Researcher: The target is an HTH cro/C1-type domain-containing protein.

Target sequence: MQNNIAKFRKEAGLSQQELADAINVSRKTISTVETNRFTPSVIIALKIAKHFNTSVESLFVLDEND

Starting antibody Fv: VH: QVQLQESGPGLVKPSETLSLTCTVSGGSFSSSDIAWGWIRQPPGKGLEWIGSIFYDGSTFYNPSLKSRVTISVDTSKNQFSLKMNSMTAADTAVYYCARLRSYKDDETGRLYNSNIRYWGQGTLVTVSS VL: QSALTQPPSVSGAPGQRVAISCTGSSANIGAGSYFHWYQQLPRTAPKLLIYGNIFRASGVPDRFSGSQSGTSASLVITGLQPEDEADYFCQSLDRSLNRLVFGTGTKVTVL

In silico complex, binder last:
């Protein structure tokens, strides 16, 4: 799975800590999601999409191994 | 806490070069999510971004000013500077140094949308004509 | 020509709501862009109020809120206070020029 979380976060001018605080997760959770070391729960994915006012499908893209 | 202080001459003659320095205290100077910038405001008017510099020396300039602007950083002194050539009366303004939350895309050379987290107090530069 | 247009002034009595628009050109700003807002009190440097459309900077009261739609943004002040009398600037990125741009500025007057 590919993701665009870092691109959306940087365009908004947010640090990883600031995004983590906004959706009530640890900064490490944001870091591991952004680097594809952790697949977030649906709840986390929806919270991120809501905060960027975008769709989950804009943030996460399946690849052929999913 | 981060503090920024501009220093330099308040009066510049037409056609000469403005040279300003910003001294930074508090906080980390070297981080990939921070840029150091200059913004100006003509008296009674709006704000104009001049340019920014990242820790790695990468610079981004307002295209309207790029031909006469140089921003540099001296990490050993916690300072960054602005040089602006060929000053005219239109360049009379308050000049602010700033610390920005800023990211760049190294592959495309594009600047991400940045915001100014810390501002200096500003210094008035008058260009006599 | 500025890519971000704001009304020159808005006013309200203490306790009222005021809203400040920031209108971008789709040719320059692009739909879904992020906006930041600054407050400038008389004879002082600006300070960050709102970043990333909706996030309040540290120490900013929750009576300040931001929103974004298309190429435009809005800053809302509820419960207007006398100390809110200031100039307000929006800011974004002009994608076509790789340039940070500020709005034309809005003076808020508290009646």
């Amino acid at each position: 799975m590919q993701n665009n979380i870092a691109k959306f976060r940087k365009e908004a001018g947010l640090s990883q800590q600031e995004l983590a605080d906004a959706i009530n997760v640890s900064r490490k959770t944001i870091s591991t999601v952004e680097t594809n070391r952790f697949t977030p729960s649906v709840i986390i994915a929806l919270k991120i999409a809501k905060h960027f006012n975008t769709s989950v499908e804009s943030l996460f893209v399946l690849d052929e191994n999913d | 806490q981060v503090q920024l202080q501009e220093s330099g001459p308040g009066l510049v003659k037409p056609s000469e070069t403005l040279s300003l320095t910003c001294t930074v205290s508090g906080g980390s100077f070297s981080s990939s999510d921070i840029a150091w910038g200059w913004i100006r405001q003509p008296p009674g008017k709006g704000l104009e971004w001049i340019g920014s510099i990242f820790y790695d020396g990468s610079t981004f300039y307002n295209p309207s000013l790029k031909s006469r602007v140089t921003i540099s950083v001296d990490t050993s002194k916690n300072q960054f500077s602005l040089k602006m050539n060929s000053m005219t009366a239109a360049d009379t303004a308050v000049y602010y140094c700033a610390r920005l939350r800023s990211y760049k895309d190294d592959e495309t050379g594009r600047l991400y949308n940045s915001n100014i987290r810390y501002w200096g107090q500003g210094t008035l530069v008058t260009v006599s004509s | 020509q500025s890519a971000l247009t704001q009304p020159p002034s808005v006013s309200g009595a203490p306790g009222q709501r005021v809203a400040i628009s920031c209108t971008g050109s789709s040719a320059n700003i692009g739909a879904g862009s992020y906006f930041h807002w600054y407050q400038q009190l008389p004879r002082t440097a600006p300070k960050l109020l709102i970043y990333g459309n909706i996030f309040r900077a540290s120490g900013v009261p929750d009576r300040f809120s931001g929103s974004q739609s298309g190429t435009s943004a809005s800053l809302v002040i509820t419960g207007l206070q006398p100390e809110d009398e200031a100039d307000y600037f929006c800011q974004s990125l002009d994608r076509s020029l790789n340039r940070l741009v500020f709005g034309t500025g809005t003076k808020v007057t508290v009646l």

Modeller: All structures and binding effects here are computed, not measured.

Researcher: Numbering sequentially along the heavy (HC) and light (LC) chains, take HC A35S/I116V. Neither original residue has a steady hold on the target. Harmful or helpful?

Modeller: Neither; the prediction is roughly neutral. The new serine and valine make no lasting contact either, which probably explains it. The starting sequence remains the working design.

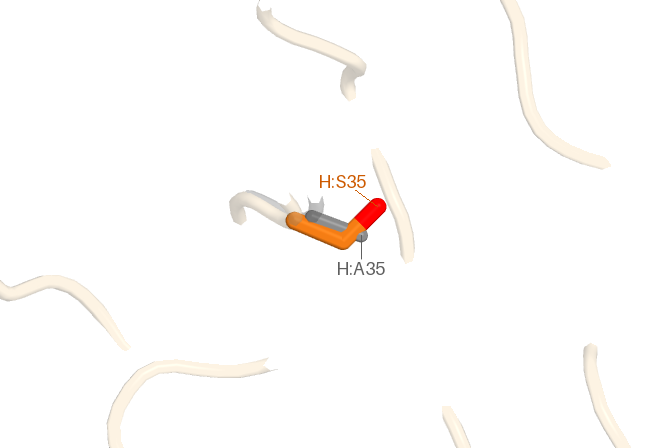
HC A35S, with no target residue near enough to draw; close-ups show old side chains in gray, new ones in orange and target residues in blue. Here and below, any dashes link polar atoms that lie close in one sampled model; the text goes by what most predictions agree on, which may be fewer bonds.

Researcher: Would I regret ordering HC R101T with LC Y34R/L93R? HC R101 grazes target G13, S15 and E18, LC Y34 rests against target E11, A12 and F52, and LC L93 brushes target E11.

Modeller: Probably; predicted binding gets far worse, with no reliable pose. Arginine may suit the largely nonpolar A12/F52 patch less than a ring does, but the three swaps can't be separated.

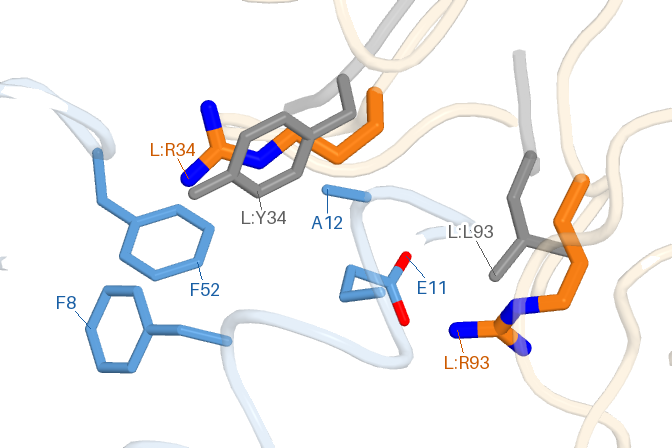
LC Y34R/L93R with target F8, E11, A12 and F52.

Researcher: HC Y103 hydrogen-bonds to target R9 and the L14 backbone, and leans on K10. HC R117 bonds to the target's G13 backbone and forms a salt bridge with E18. Rank HC Y103F/R117K against the working design.

Modeller: The working design is predicted to bind more strongly, and the candidate's placement is uncertain. Phenylalanine lacks the hydroxyl, and lysine offers fewer hydrogen bonds than arginine. Either loss could matter.

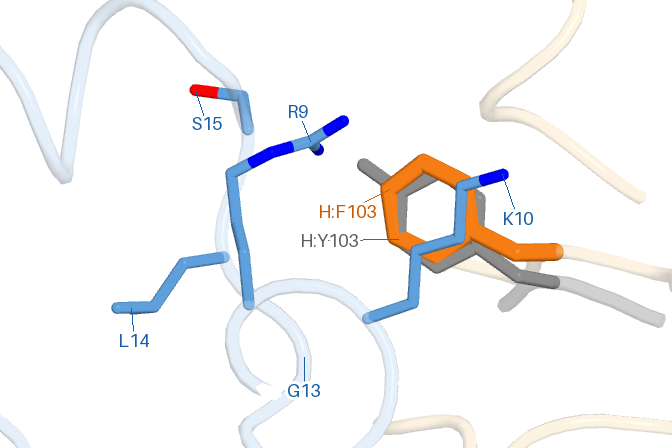
HC Y103F with target R9, K10, G13, L14 and S15.

Researcher: What is your best estimate for HC D56S with LC I54N? HC D56 has no stable target contact, and LC I54 just reaches target H51.

Modeller: It strengthens binding, by this estimate, and becomes the working design. Neither new residue makes a steady contact here, so the contacts don't explain the gain.

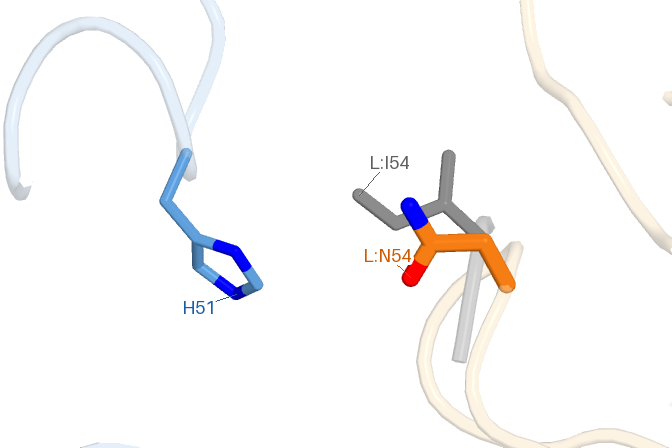
LC I54N with target H51.

Researcher: Is binding better after HC Y103V/R110D with LC Y51F? HC Y103 holds target R9, K10 and L14, and HC R110 now pairs with target E11. LC Y51, in the framework, lies against target L14 and E18 and hydrogen-bonds to E18.

Modeller: No, it's predicted to be far worse, and no dependable complex emerges. Two hydroxyls disappear, and an acid replaces E11's positive partner. Any of these could contribute.

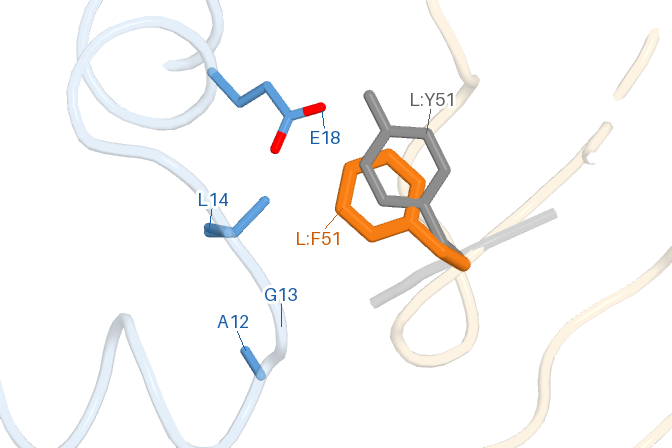
LC Y51F with target A12, G13, L14 and E18.

Researcher: Is HC N113G with LC Y34F harmful or helpful? HC N113, in CDR-H3, skims target K10, E11 and G13. LC Y34, in CDR-L1, covers target E11, A12 and F52.

Modeller: Helpful, by a large predicted margin, so both swaps join the working design. HC G113 makes a backbone-to-backbone hydrogen bond with target K10, and LC F34 covers the same patch. HC Y103 adds packing on target G13, and LC Q68 gains a backbone hydrogen bond to target N53, though HC R101 loses a salt bridge to target E18. Glycine may let the loop settle closer, while phenylalanine may better suit the nonpolar patch.

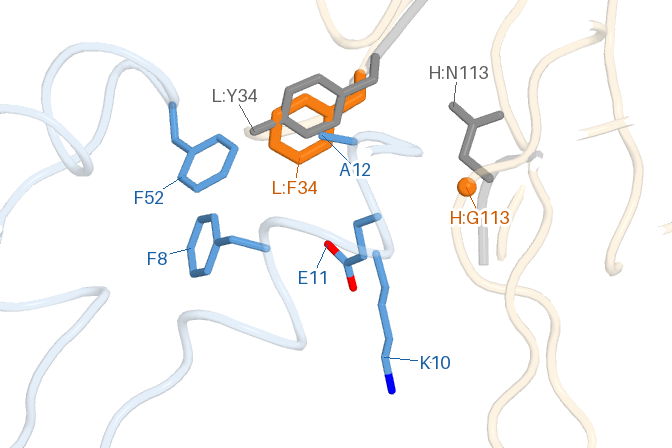
LC Y34F and HC N113G with target F8, K10, E11, A12 and F52.

Researcher: Would I regret HC Y112E/I116V with LC R95K? HC Y112 sits against target K10 and E11, while the other two have no regular contact.

Modeller: No, predicted binding improves, and this becomes the working design. LC K95, in CDR-L3, lies against target E11 and forms a salt bridge with it. HC E112 only brushes target K10 and E11, and HC V116 stays clear. The new charge pair plausibly outweighs the lost ring, though it isn't isolated.

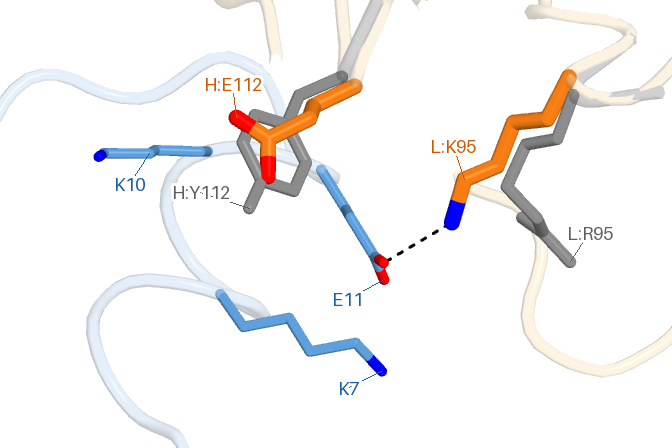
HC Y112E and LC R95K with target K7, K10 and E11.

Researcher: How does HC G113K with LC Y51F/N54M rank? HC G113 now lightly touches target K10 and E11. LC Y51 holds target L14 and E18, and LC N54 now hydrogen-bonds to the target's H51 backbone.

Modeller: The working design is predicted to bind far more strongly; the candidate has no trustworthy pose. Both LC swaps remove hydrogen-bonding groups, and lysine might crowd the loop or repel target K10.

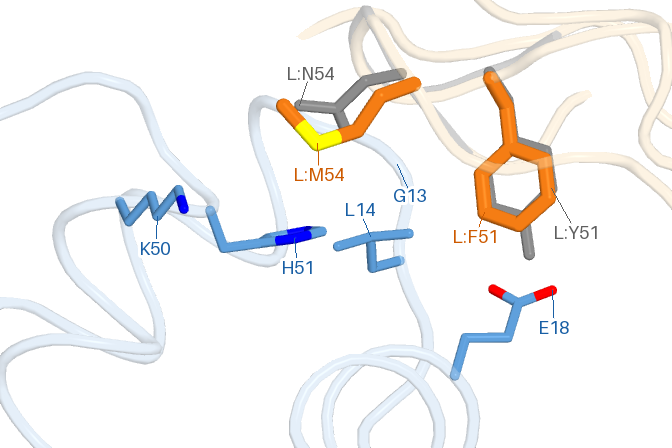
LC Y51F/N54M with target G13, L14, E18, K50 and H51.

Researcher: Does HC Y103P with LC G52N strengthen, weaken or preserve binding? HC Y103 spans target R9, K10, G13 and L14, and LC G52 grazes target A12.

Modeller: It weakens binding greatly, by this estimate, and leaves the docking unresolved. Proline lacks tyrosine's reach and hydroxyl and could bend CDR-H3. Asparagine may also be too bulky where glycine sat.

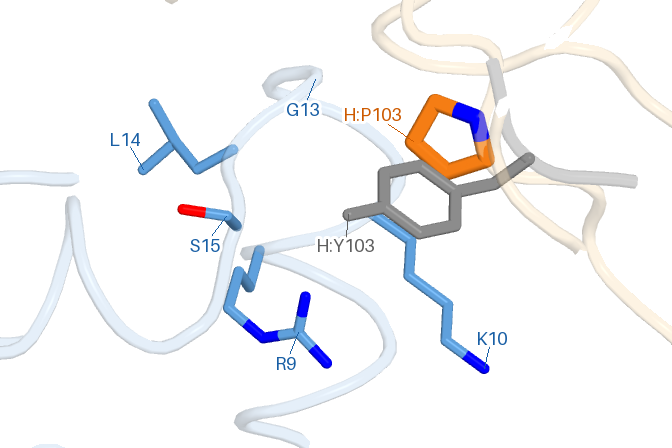
HC Y103P, overlaid on the earlier design's pose, with target R9, K10, G13, L14 and S15.

Researcher: Is binding better after HC Y103E/N115G? HC Y103 has those same partners, and HC N115 hydrogen-bonds to the target's G13 backbone.

Modeller: No, the prediction is far worse, without a convincing pose. Glutamate might seem a match for target R9 and K10, but it can't supply a ring's packing or donate a hydrogen bond. Glycine removes the neighbouring amide too, so the cost may be shared.

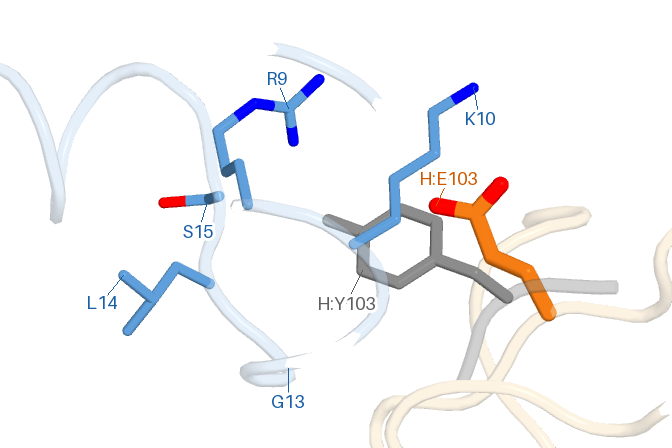
HC Y103E with target R9, K10, G13, L14 and S15.

Researcher: Is reverting HC V116I and LC F34Y harmful or helpful? HC V116 makes no steady contact, and LC F34 rests on target E11, A12 and F52.

Modeller: Harmful, in the prediction. Tyrosine covers the same residues, and isoleucine stays clear. Elsewhere, HC R101 loses its packing on target G13, LC N54 its bond to target H51, and LC Q68 its backbone bond to target N53. I suspect the hydroxyl shifts the fit, since HC I116V was part of a neutral pair earlier.

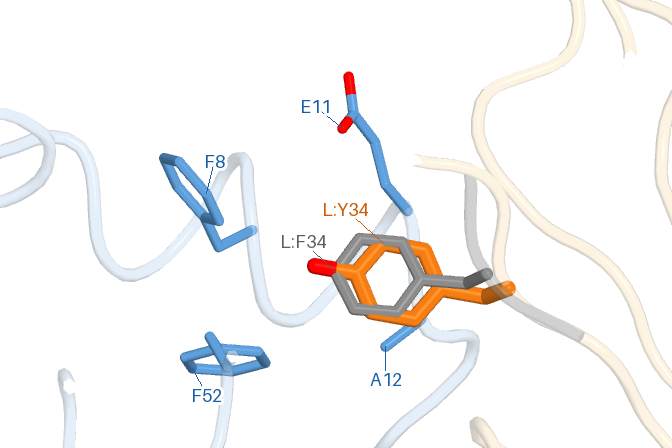
LC F34Y with target F8, E11, A12 and F52.

Researcher: Would I regret HC N115Y/R117H with LC F55L? Both HC residues bond to the target's G13 backbone, and HC R117 also pairs with target E18. LC F55, in CDR-L2, lies on target L14 and A22.

Modeller: Probably; predicted binding gets worse. HC Y115 merely rests on target G13, HC H117 loses steady contact, and LC L55 trades target A22 for H51. HC R101 moves from target G13 to a salt bridge with E18, and HC Y103 loses its bond to target R9. The replacement salt bridge apparently can't make up for the missing hydrogen bonds.

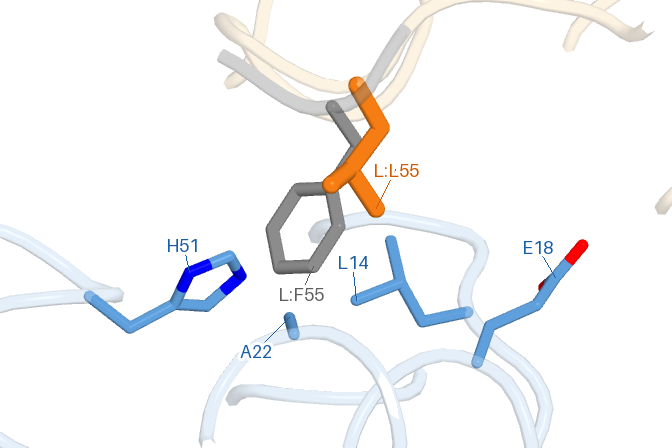
LC F55L with target L14, E18, A22 and H51.

Researcher: Rank HC W36L with LC G30D/F34Y against the working design. Only LC F34 has steady contacts, with target E11, A12 and F52.

Modeller: The working design is predicted to bind more strongly. LC Y34 keeps target E11 and A12 but loses F52, and the other new residues stay clear. HC R101, LC N54 and LC Q68 lose the same contacts as in the previous F34Y candidate. That repetition points toward the hydroxyl, although the other swaps could disturb their loops.

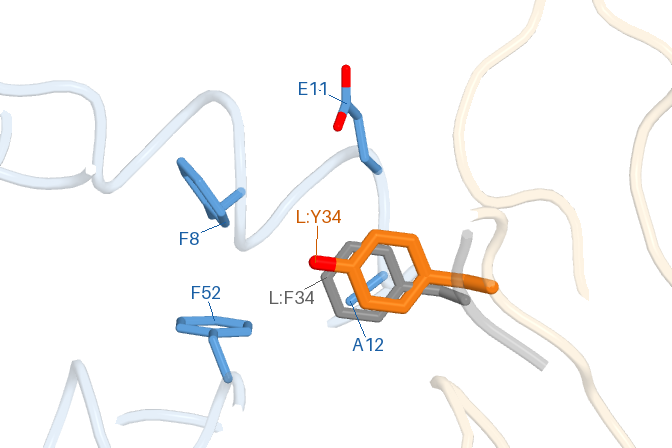
LC F34Y with target F8, E11, A12 and F52.

Researcher: What is your estimate for LC Y51N/N54G? LC Y51 covers target L14 and bonds to E18, while LC N54 bonds to the target's H51 backbone.

Modeller: It weakens binding greatly, by this estimate. LC N51 hardly reaches target L14 or E18, and LC G54 has no lasting contact. LC N53 picks up a bond to the target's H51 backbone, so the lost tyrosine seems the likelier cause.

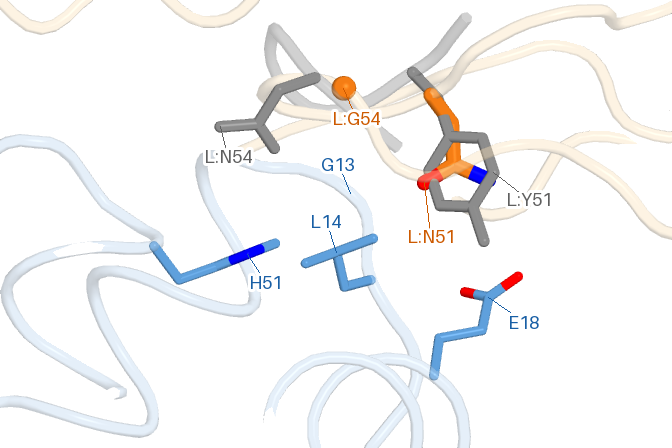
LC Y51N/N54G with target G13, L14, E18 and H51.

Researcher: Is binding better after LC F34I/Y51R/F55P? LC F34 covers target E11, A12 and F52, LC Y51 covers target L14 and E18, and LC F55 covers target L14 and A22.

Modeller: No, it's predicted to be far worse, with no credible pose. Arginine could in principle pair with target E18, but losing three rings probably strips away too much packing.

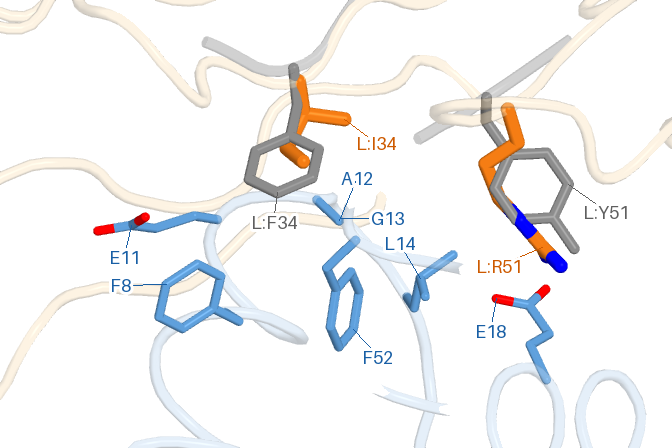
LC F34I/Y51R, overlaid on the earlier design's pose, with target F8, E11, A12, G13, L14, E18 and F52.

Researcher: Which design comes out best overall?

Modeller: The one carrying HC D56S/Y112E/N113G/I116V and LC Y34F/I54N/R95K. It has a confidently modelled interface and is predicted to bind far better than the start.

Final sequence: VH: QVQLQESGPGLVKPSETLSLTCTVSGGSFSSSDIAWGWIRQPPGKGLEWIGSIFYSGSTFYNPSLKSRVTISVDTSKNQFSLKMNSMTAADTAVYYCARLRSYKDDETGRLEGSNVRYWGQGTLVTVSS VL: QSALTQPPSVSGAPGQRVAISCTGSSANIGAGSFFHWYQQLPRTAPKLLIYGNNFRASGVPDRFSGSQSGTSASLVITGLQPEDEADYFCQSLDKSLNRLVFGTGTKVTVL

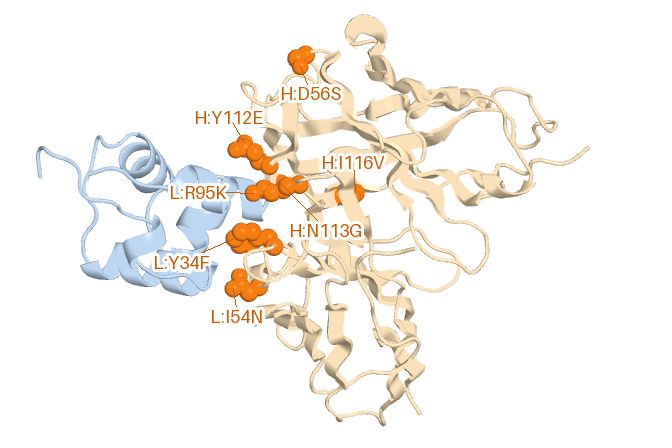
The whole final complex, with the target pale blue, the binder pale orange and side chains changed from the start as orange spheres.

Researcher: What does this target want from a binder?

Modeller: The predictions favor a grip on the target's G13–L14 loop and its flanking helices. Tyrosine at HC 103 combines packing with hydrogen bonds to target R9 and the L14 backbone, while HC N115 and R117 bond to the G13 backbone. Target E18 suits HC R117's charge and LC Y51's hydroxyl, and target E11 suits LC K95's charge.

Nonpolar patches favor rings: LC F34 on target A12 and F52, and LC Y51 and F55 around target L14. LC N54 and Q68 add hydrogen bonds to the target's H51 backbone and N53, and glycine at HC 113 may help the loop fit.

The predictions argue against a hydroxyl at LC 34, and against replacing HC Y103, HC R117 or LC Y51, even conservatively. Every candidate changed several residues, so these single-position preferences remain inferences.